Changes to an antibody Fv against a Pseudomonas TetR family regulator

The target is a TetR family transcriptional regulator from Pseudomonas, possibly a single domain of it: MAFDRTQQLEQALLAVIAAATKMGVSSDALCAEAVGGLMADRNWQWSLSEHKHGAADEIEEALTKYLLAGVAKSPPTYRESPLL

The starting Fv, numbered sequentially along each chain, is: VH: QVQLQESGAEVMKPGASVKISCKATGYIFRLHPIEWVKQRPGHGLEWIGEISLLTDYRYYNEKFKGKATFTADTSSNTAYMQLSSLTSEDSAVYYCARKDKVPDYWGQGTTLTVSS VL: DIELTQSPATLSVTPGDSVSLSCRASQSISDKLHWYQQKSHESPRLLIKYASTLESGIPSRFSGSGSGTDFTLSINSVETEDFGMYFCQQSSGRPFTFGGGTKLEIK

In silico complex, binder last:
């Protein structure tokens, strides 16, 4: 059960990153804004200072996984510049 | 093979500043944060902080805020740490390390000696 | 800050002995405890990540156990190349912290 919840949360985060990218938001900019907000203790009523470092790590890891999956699946026929 | 090559040993006077470099090869530089660690004889290992190249965030141990400043140049795959207002307490070996969730590859260390 | 207390400070053994090194955290860190070896004049080398996962290329005589606050690094049949310092490190909360180390030395 704990593994299912963790996998579901990771998939949800990856899906949000992917959807934002499809809507024209840079995944780097999205995740940088989120980490900045967590670390500045912005008053996002649900945000707890005791969890900000762990949450920032999860965002970093998800962004890394998202970017690596994009490289692995990208066809070599069209590449304006390497993201990585 | 992942390799982190640090700049050479430094001998500095109190009050000076020094910039230590960490050149990364063998992996995609911007996908992995760089951590900085201080080691003094008898004091073990102290985490100075970390720079994320993806989120552009710099995490500093409070003990080192105002002392250490992290930068990076993605075009040269090089991370930098500047130490300011040097004192004898800054004499140590300084490591950079690649973070893959955990520091897994370490530079060879840069020995800094601060003496009058 | 999360404090890591390593014991013993020094452990004197003969090659072939089996040993255990202790690391205790000042609060629960789940499984986010990692072990490093540092030989004289070398940089740290990652041995165990997340309490019990052996890093690639590390001999199987090394193993780790524990969760929460109490962690153990075990070396089954110490070899002469294993003498040196051992540090634990936590990644549960920043600042990340290291234990004071255990020196493994020849008896």
């Amino acid at each position: 059960m704990a593994f299912d919840r963790t996998q579901q949360l990771e998939q949800a985060l990856l899906a949000v990153i992917a959807a934002a990218t499809k809507m024209g938001v840079s995944s780097d900019a999205l995740c940088a804004e989120a980490v900045g907000g967590l670390m500045a203790d912005r008053n996002w009523q649900w945000s707890l200072s005791e969890h900000k470092h762990g949450a920032a790590d999860e965002i970093e890891e998800a962004l890394t996984k998202y970017l690596l999956a994009g490289v692995a699946k990208s066809p070599p026929t069209y590449r304006e510049s390497p993201l990585l | 093979q992942v390799q982190l090559q640090e700049s050479g040993a430094e001998v500095m006077k109190p009050g000076a500043s020094v910039k230590i470099s960490c050149k990364a090869t063998g992996y995609i530089f911007r996908l992995h944060p760089i951590e900085w660690v201080k080691q003094r004889p008898g004091h073990g290992l102290e985490w100075i902080g970390e720079i994320s190249l993806l989120t552009d965030y710099r995490y500093y141990n409070e003990k080192f805020k105002g002392k250490a400043t992290f930068t990076a140049d993605t075009s040269s795959n090089t991370a930098y740490m500047q130490l300011s207002s040097l004192t004898s307490e800054d004499s140590a070996v300084y490591y950079c390390a690649r973070k893959d969730k955990v520091p897994d590859y370490w530079g060879q260390g840069t020995t800094l000696t601060v003496s009058s | 800050d999360i404090e890591l207390t390593q014991s013993p400070a020094t452990l004197s053994v003969t090659p072939g002995d089996s040993v255990s090194l202790s690391c205790r955290a000042s609060q629960s860190i789940s499984d986010k405890l990692h072990w490093y070896q540092q030989k004289s004049h070398e940089s740290p080398r990652l041995l165990i990540k997340y309490a019990s996962t052996l890093e690639s290329g590390i001999p199987s005589r090394f193993s780790g156990s524990g969760s929460g606050t109490d962690f153990t690094l075990s070396i089954n049949s110490v070899e002469t190349e294993d003498f040196g310092m051992y540090f634990c490190q936590q990644s549960s909360g920043r600042p990340f912290t290291f234990g004071g180390g255990t020196k493994l030395e020849i008896k």

All structures and changes in binding described here are computational predictions, not measurements.

VH L31->S + S52->G + K101->S is predicted to diminish binding sharply from the starting design, which is the current lead. In the lead, L31 in CDR-H1 lies against target L67, L68 and L84, S52 in CDR-H2 hydrogen bonds to target E60, and K101 in CDR-H3 rests on target E61. The changes remove a hydrophobic side chain, a hydroxyl and a positive charge together. The variant cannot be placed reliably on the target, and no single change can be blamed.

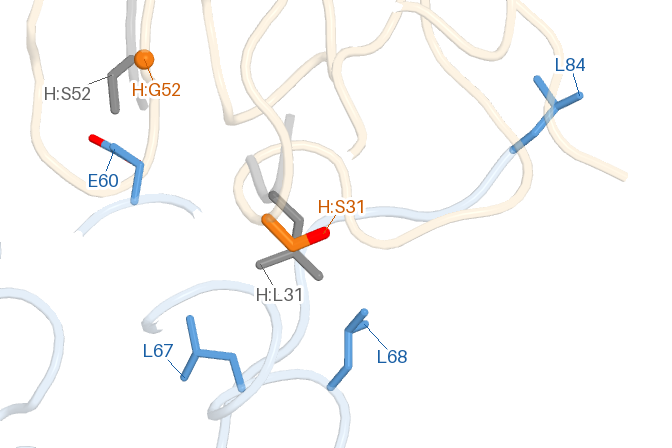
VH L31->S and S52->G beside target E60, L67, L68 and L84, with old side chains in gray, new ones in orange and target residues in blue. Dashes in these pictures mark polar contacts in a single prediction; the text goes by what most predictions agree on, which may be fewer bonds.

With VH S52->D + T55->V + VL R94->E, predicted binding is far weaker, and the model finds no dependable arrangement of the complex. In the lead, VH T55 touches target C31, A32 and V35, while VL R94 in CDR-L3 lies against target H53 and forms a salt bridge with target D57. Valine is close to threonine in shape, so suspicion falls on the new carboxylates, each of which replaces the partner of an acidic target residue.

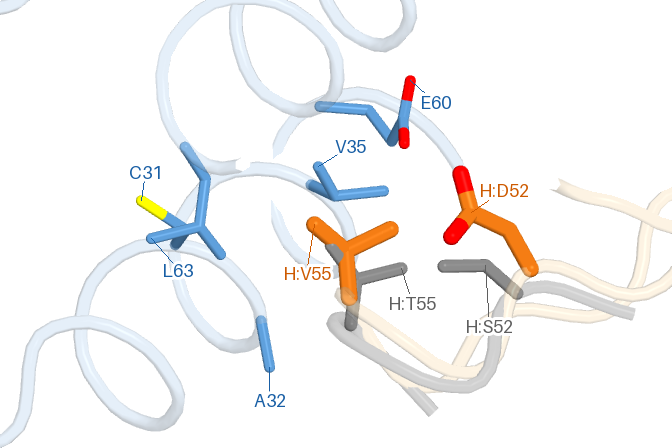
VH T55->V and S52->D with target C31, A32, V35, E60 and L63.

VH S52->D alone also underperforms badly in silico, again without a trustworthy binding geometry. The serine hydroxyl can donate a hydrogen bond to target E60, whereas aspartate would probably repel that glutamate. This change is enough to account for the previous result, which therefore says little about its companions.

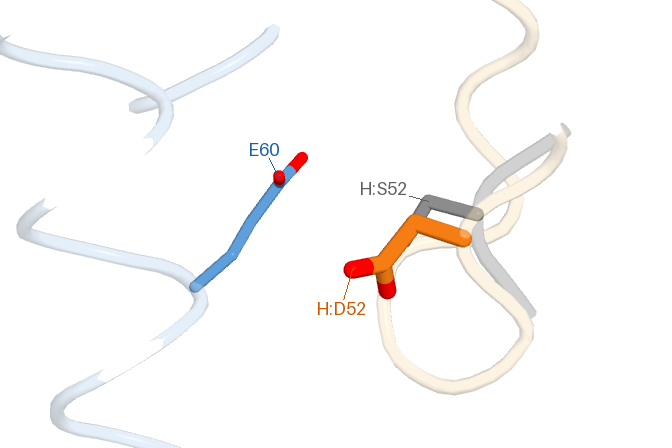
VH S52->D next to target E60.

VH P33->Y + Y57->W is predicted to diminish binding greatly. P33 in CDR-H1 sits against target E60, and Y57 in CDR-H2 covers target V35, G36 and M39. Both replacements are larger and may crowd the facing helices, but the variant's placement is too uncertain to show a clash.

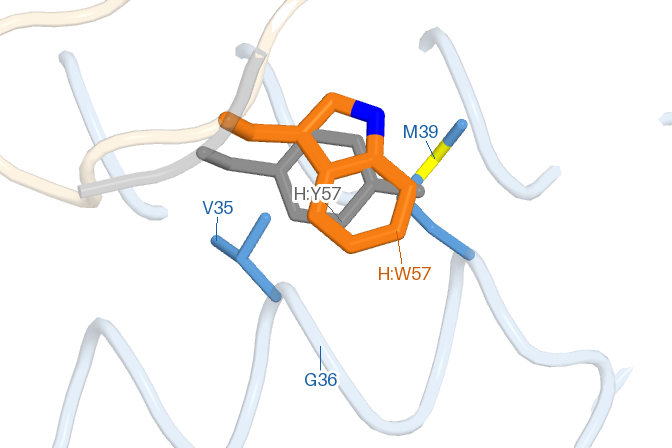
VH Y57->W with target V35, G36 and M39.

Predicted binding is much weaker for VH P33->N + T55->H + Y59->L. The design gives up the rigid proline beside target E60, puts a polar ring at the nonpolar patch of target C31, A32 and V35, and removes the tyrosine that rests on target M39. With no reliable model of the complex, these possible costs cannot be separated.

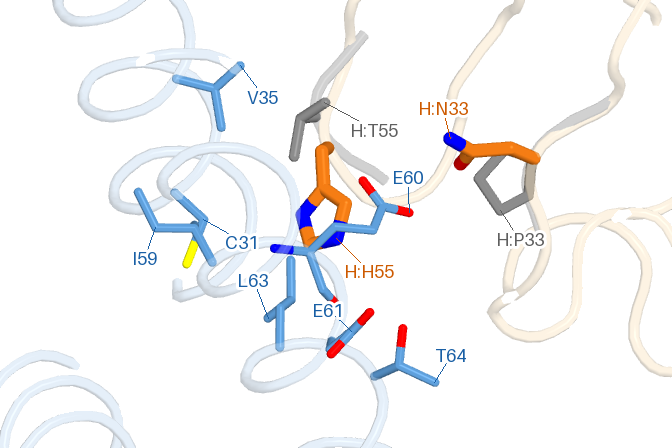
VH T55->H and P33->N, overlaid on the lead's pose, with target C31, V35, I59, E60, E61, L63 and T64.

VH I28->T + Y57->S + K101->Y underperforms by a wide margin in silico and has no convincing fit to the target. In the lead, I28 in CDR-H1 touches target L84. Shrinking it and Y57 plausibly sacrifices nonpolar contact, while tyrosine at VH 101 removes a positive charge next to target E61.

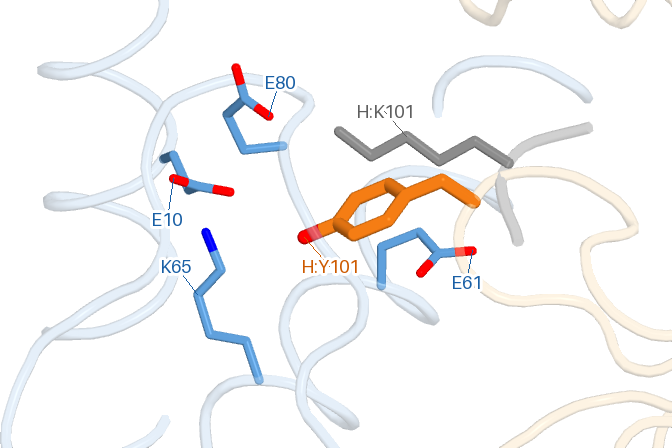
VH K101->Y with target E10, E61, K65 and E80.

For VH I28->L + L31->D + S52->R, predicted binding is again far weaker, and the docking is unresolved. The change at 28 is conservative, but aspartate at 31 would bring a charge up against target L67, L68 and L84. Arginine at 52 complements target E60 in charge, yet may be too long for a site that serine reaches comfortably. The starting design remains the current lead.

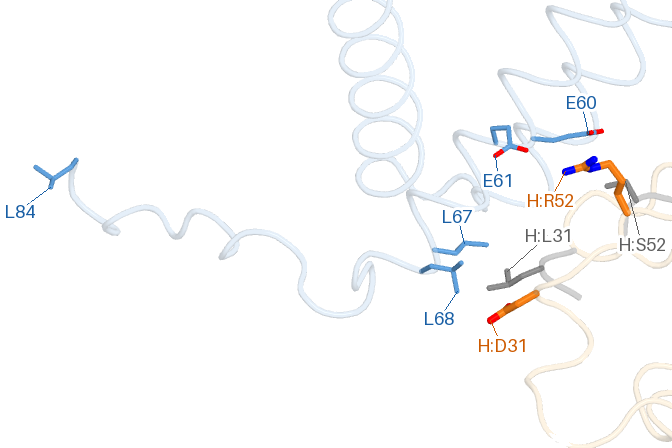
VH L31->D and S52->R with target E60, E61, L67, L68 and L84.

VH L31->A + L54->T + Y59->R leaves predicted binding about the same. A31 loses the contacts with the target leucines but makes a backbone hydrogen bond to target T64. L54 in CDR-H2 lies across target L63, T64 and L67 in the lead, whereas T54 touches D28 and L63. R59 leaves target M39 to hydrogen bond with target H53 and form a salt bridge with D57. Elsewhere, VH I28 reaches target V71, VH R30 meets target L67, and VH T55 hydrogen bonds to target E60. The new contacts appear to offset the lost ones, and the changes are not carried forward.

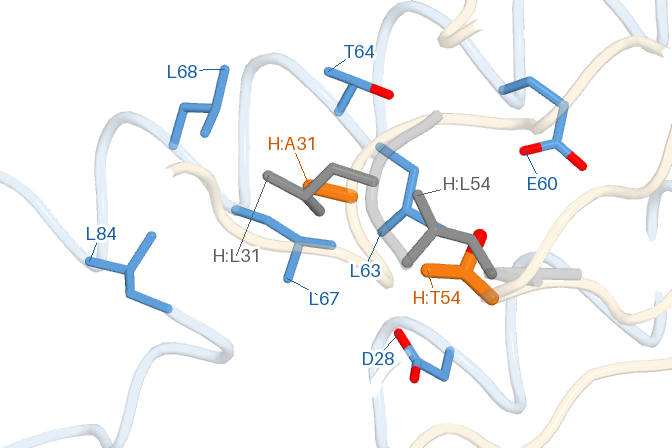
VH L54->T and L31->A with target D28, E60, L63, T64, L67, L68 and L84.

VL G93->N is predicted to boost binding and becomes the current lead. The glycine in CDR-L3 makes no consistent contact, while asparagine settles against target H53, alongside VL R94. Although VH T55 loses touch with target V35, the fuller coverage of the histidine probably outweighs that. This gain can be assigned to a single change.

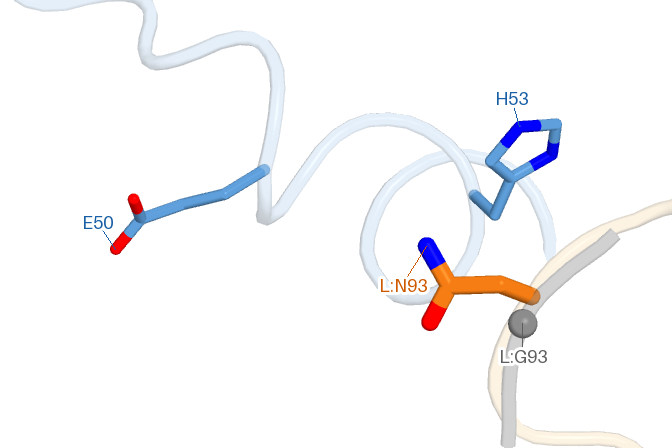
VL G93->N with target E50 and H53.

VL R94->H underperforms the current lead in silico. The histidine still touches target H53, but it is shorter than arginine and mostly uncharged, and the salt bridge to target D57 disappears. VL N93 also loses target H53, and VH Y57 loses target G36. The arginine seems to supply both charge pairing and support for its neighbor, and it stays.

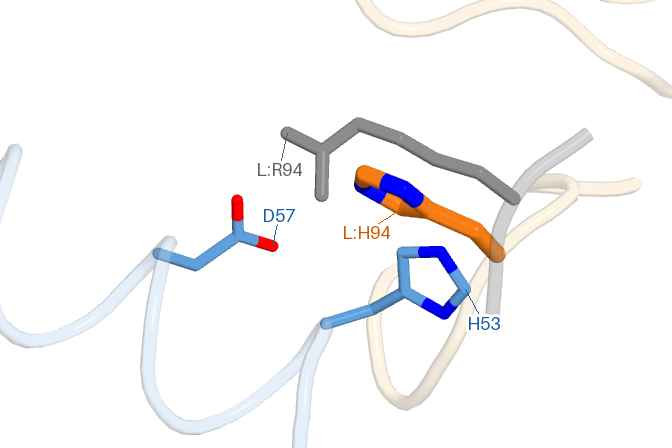
VL R94->H with target H53 and D57.

Predicted binding is weaker with VH S52->K + VL N93->K + VL F96->W. K52 forms a salt bridge with target D57 and lies along E60, but the serine's hydrogen bond is gone. K93 no longer holds target H53, and VL 96 only grazes target D57 with either ring. VH T55 picks up a hydrogen bond to target E60, and acidic VH E50 is no longer close to target D57, but VH P33 and Y57 lose contact with target E60 and G36, respectively. The added salt bridge apparently does not repay these losses, so the design is set aside.

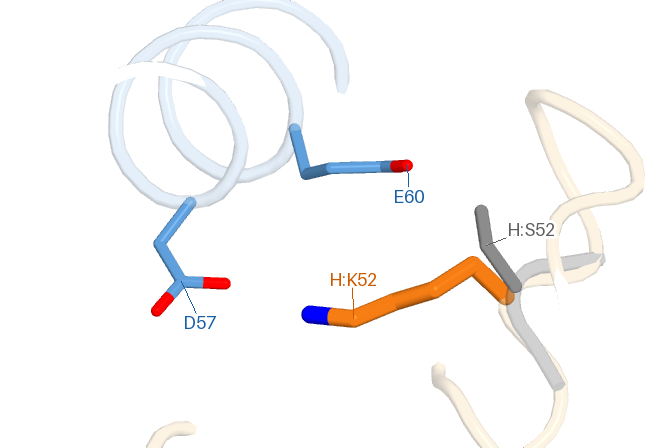
VH S52->K with target D57 and E60.

VH R30->K + K101->R outperforms the current lead in silico and replaces it. In CDR-H1, R30 has a salt bridge with target D28, which K30 only brushes. R101 keeps the lysine's contact with target E61 and adds a salt bridge to it, while VL R94 gains a backbone hydrogen bond with target H53. The gain comes despite VH D100 now lying near the like charge of target E61. The broad guanidinium of R101 is the likelier source, though neither change is tested alone.

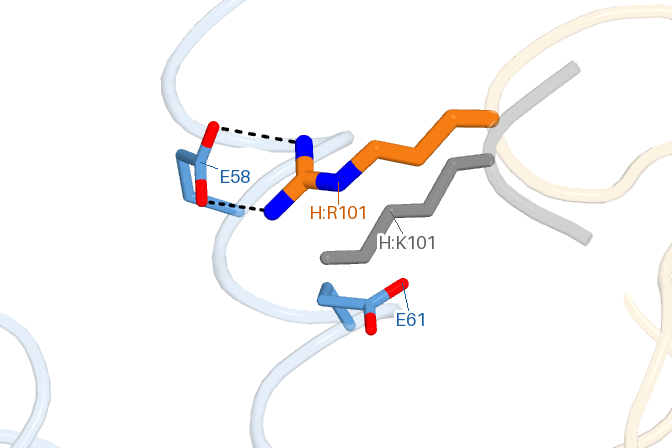
VH K101->R with target E58 and E61.

VH L31->G + L54->R makes no real difference to predicted binding. G31 trades contact with target L67 and L68 for a backbone hydrogen bond to T64, and VH I28 moves onto target L68 and V71. R54 keeps target L63 and L67, leaves T64, and adds a salt bridge to D28 and a hydrogen bond to the L63 backbone. As with alanine earlier, a small residue at VH 31 seems tolerable when its neighbors compensate. The current lead is unchanged.

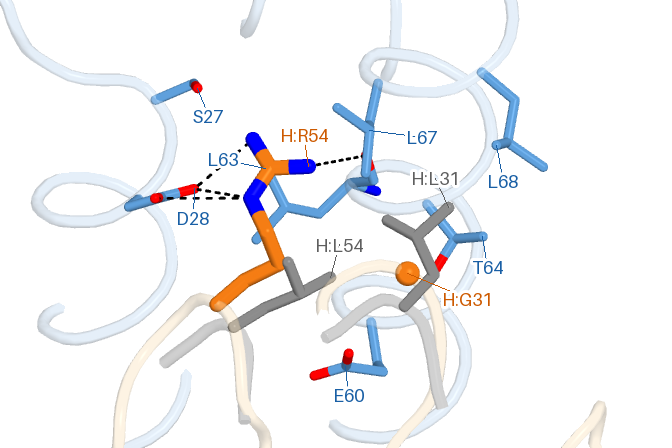
VH L54->R and L31->G with target S27, D28, E60, L63, T64, L67 and L68.

VH K30->R + L54->K + T55->L is predicted to boost binding and takes over as the current lead. Restoring R30 restores the salt bridge to target D28. K54 gives up target L67 but still lies along L63 and T64, adding a salt bridge to E60 and a hydrogen bond to T64. Lysine suits this mixed surface because it has a hydrocarbon stem and a charged tip. L55 extends the threonine's contact with target C31 and A32 to V35 and E60.

The surroundings shift as well. VH I28 reaches target V71, and VH R101 exchanges its salt bridge to target E61 for one to E10 while gaining a backbone hydrogen bond with E61. VH E50 is no longer near target D57, and VH Y57 loses target G36. The credit belongs to the changes as a group.

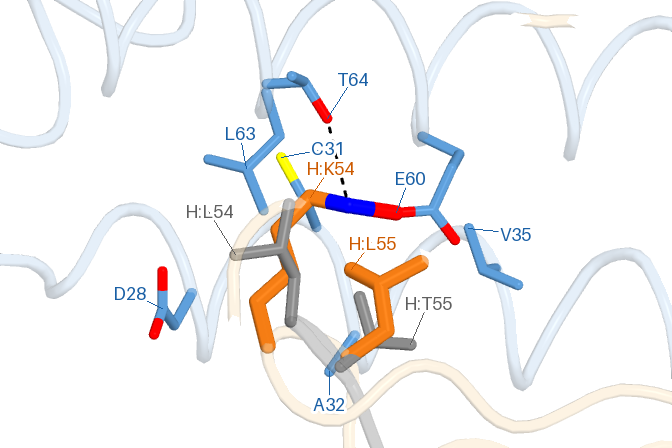
VH L54->K and T55->L with target D28, C31, A32, V35, E60, L63 and T64.

VH L55->E + Y57->W underperforms severely in silico, and the model cannot settle on a bound structure. Glutamate would put a negative charge on the nonpolar patch that L55 covers, close to target E60. Tryptophan replaces the tyrosine lying on target V35 and M39. Both designs containing it fare badly, but each has another plausible cause.

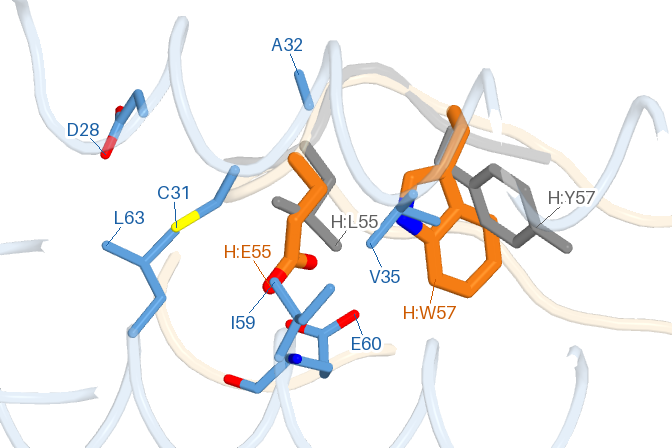
VH L55->E and Y57->W, overlaid on the lead's pose, with target D28, C31, A32, V35, I59, E60 and L63.

With VH L31->K + S52->K, predicted binding is far weaker and the placement is unreliable. In the current lead, L31 lies against target L67 and L68 and makes a backbone hydrogen bond to T64, while S52 still hydrogen bonds to target E60. A charge at 31 would suit those leucines poorly, and K52 might compete with VH K54 near target E60. Neither change is kept.

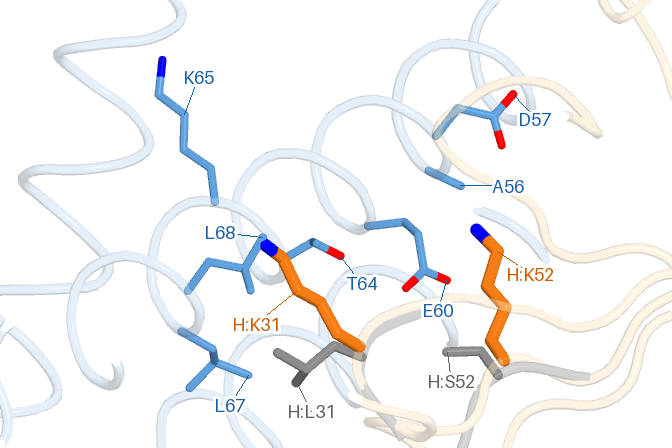
VH L31->K and S52->K, overlaid on the lead's pose, with target A56, D57, E60, T64, K65, L67 and L68.

The best design overall carries VH L54->K + T55->L + K101->R + VL G93->N. Its interface is modelled with confidence, and its predicted binding is far stronger than that of the starting design: VH: QVQLQESGAEVMKPGASVKISCKATGYIFRLHPIEWVKQRPGHGLEWIGEISLKLDYRYYNEKFKGKATFTADTSSNTAYMQLSSLTSEDSAVYYCARKDRVPDYWGQGTTLTVSS VL: DIELTQSPATLSVTPGDSVSLSCRASQSISDKLHWYQQKSHESPRLLIKYASTLESGIPSRFSGSGSGTDFTLSINSVETEDFGMYFCQQSSNRPFTFGGGTKLEIK

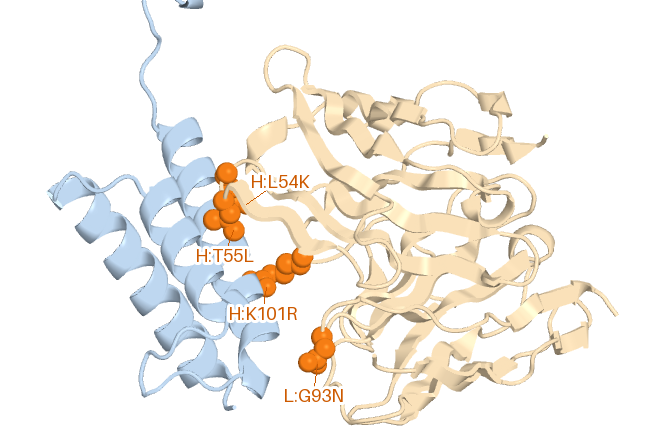
The whole final complex, with the target in pale blue, the binder in pale orange and side chains that differ from the start as orange spheres.

The predictions favor a binder that meets this target's acidic residues with well-placed positive charges. In the final model, VH R30 pairs with target D28, VH K54 with E60, VH K99 and VL R94 with D57, and VH R101 with E10 and E58 while resting on E61. Target E60 also appears to want a small hydrogen bond donor at VH 52, since every design that replaces the serine scores lower, even with a basic residue. Target H53 is best covered by VL N93 together with R94.

The nonpolar patches favor matching side chains: VH L55 on target C31, A32 and V35, VH Y57 on V35 and M39, and VH L31 and I28 on L67, L68 and V71. VH 31, 54 and 59 can vary without predicted loss when other contacts compensate. The predictions argue most directly against aspartate at VH 52 and against losing the arginine at VL 94. On weaker evidence, from combined changes only, they also discourage a charge at VH 31, an acid at VH 55, and replacing VH P33 or Y57.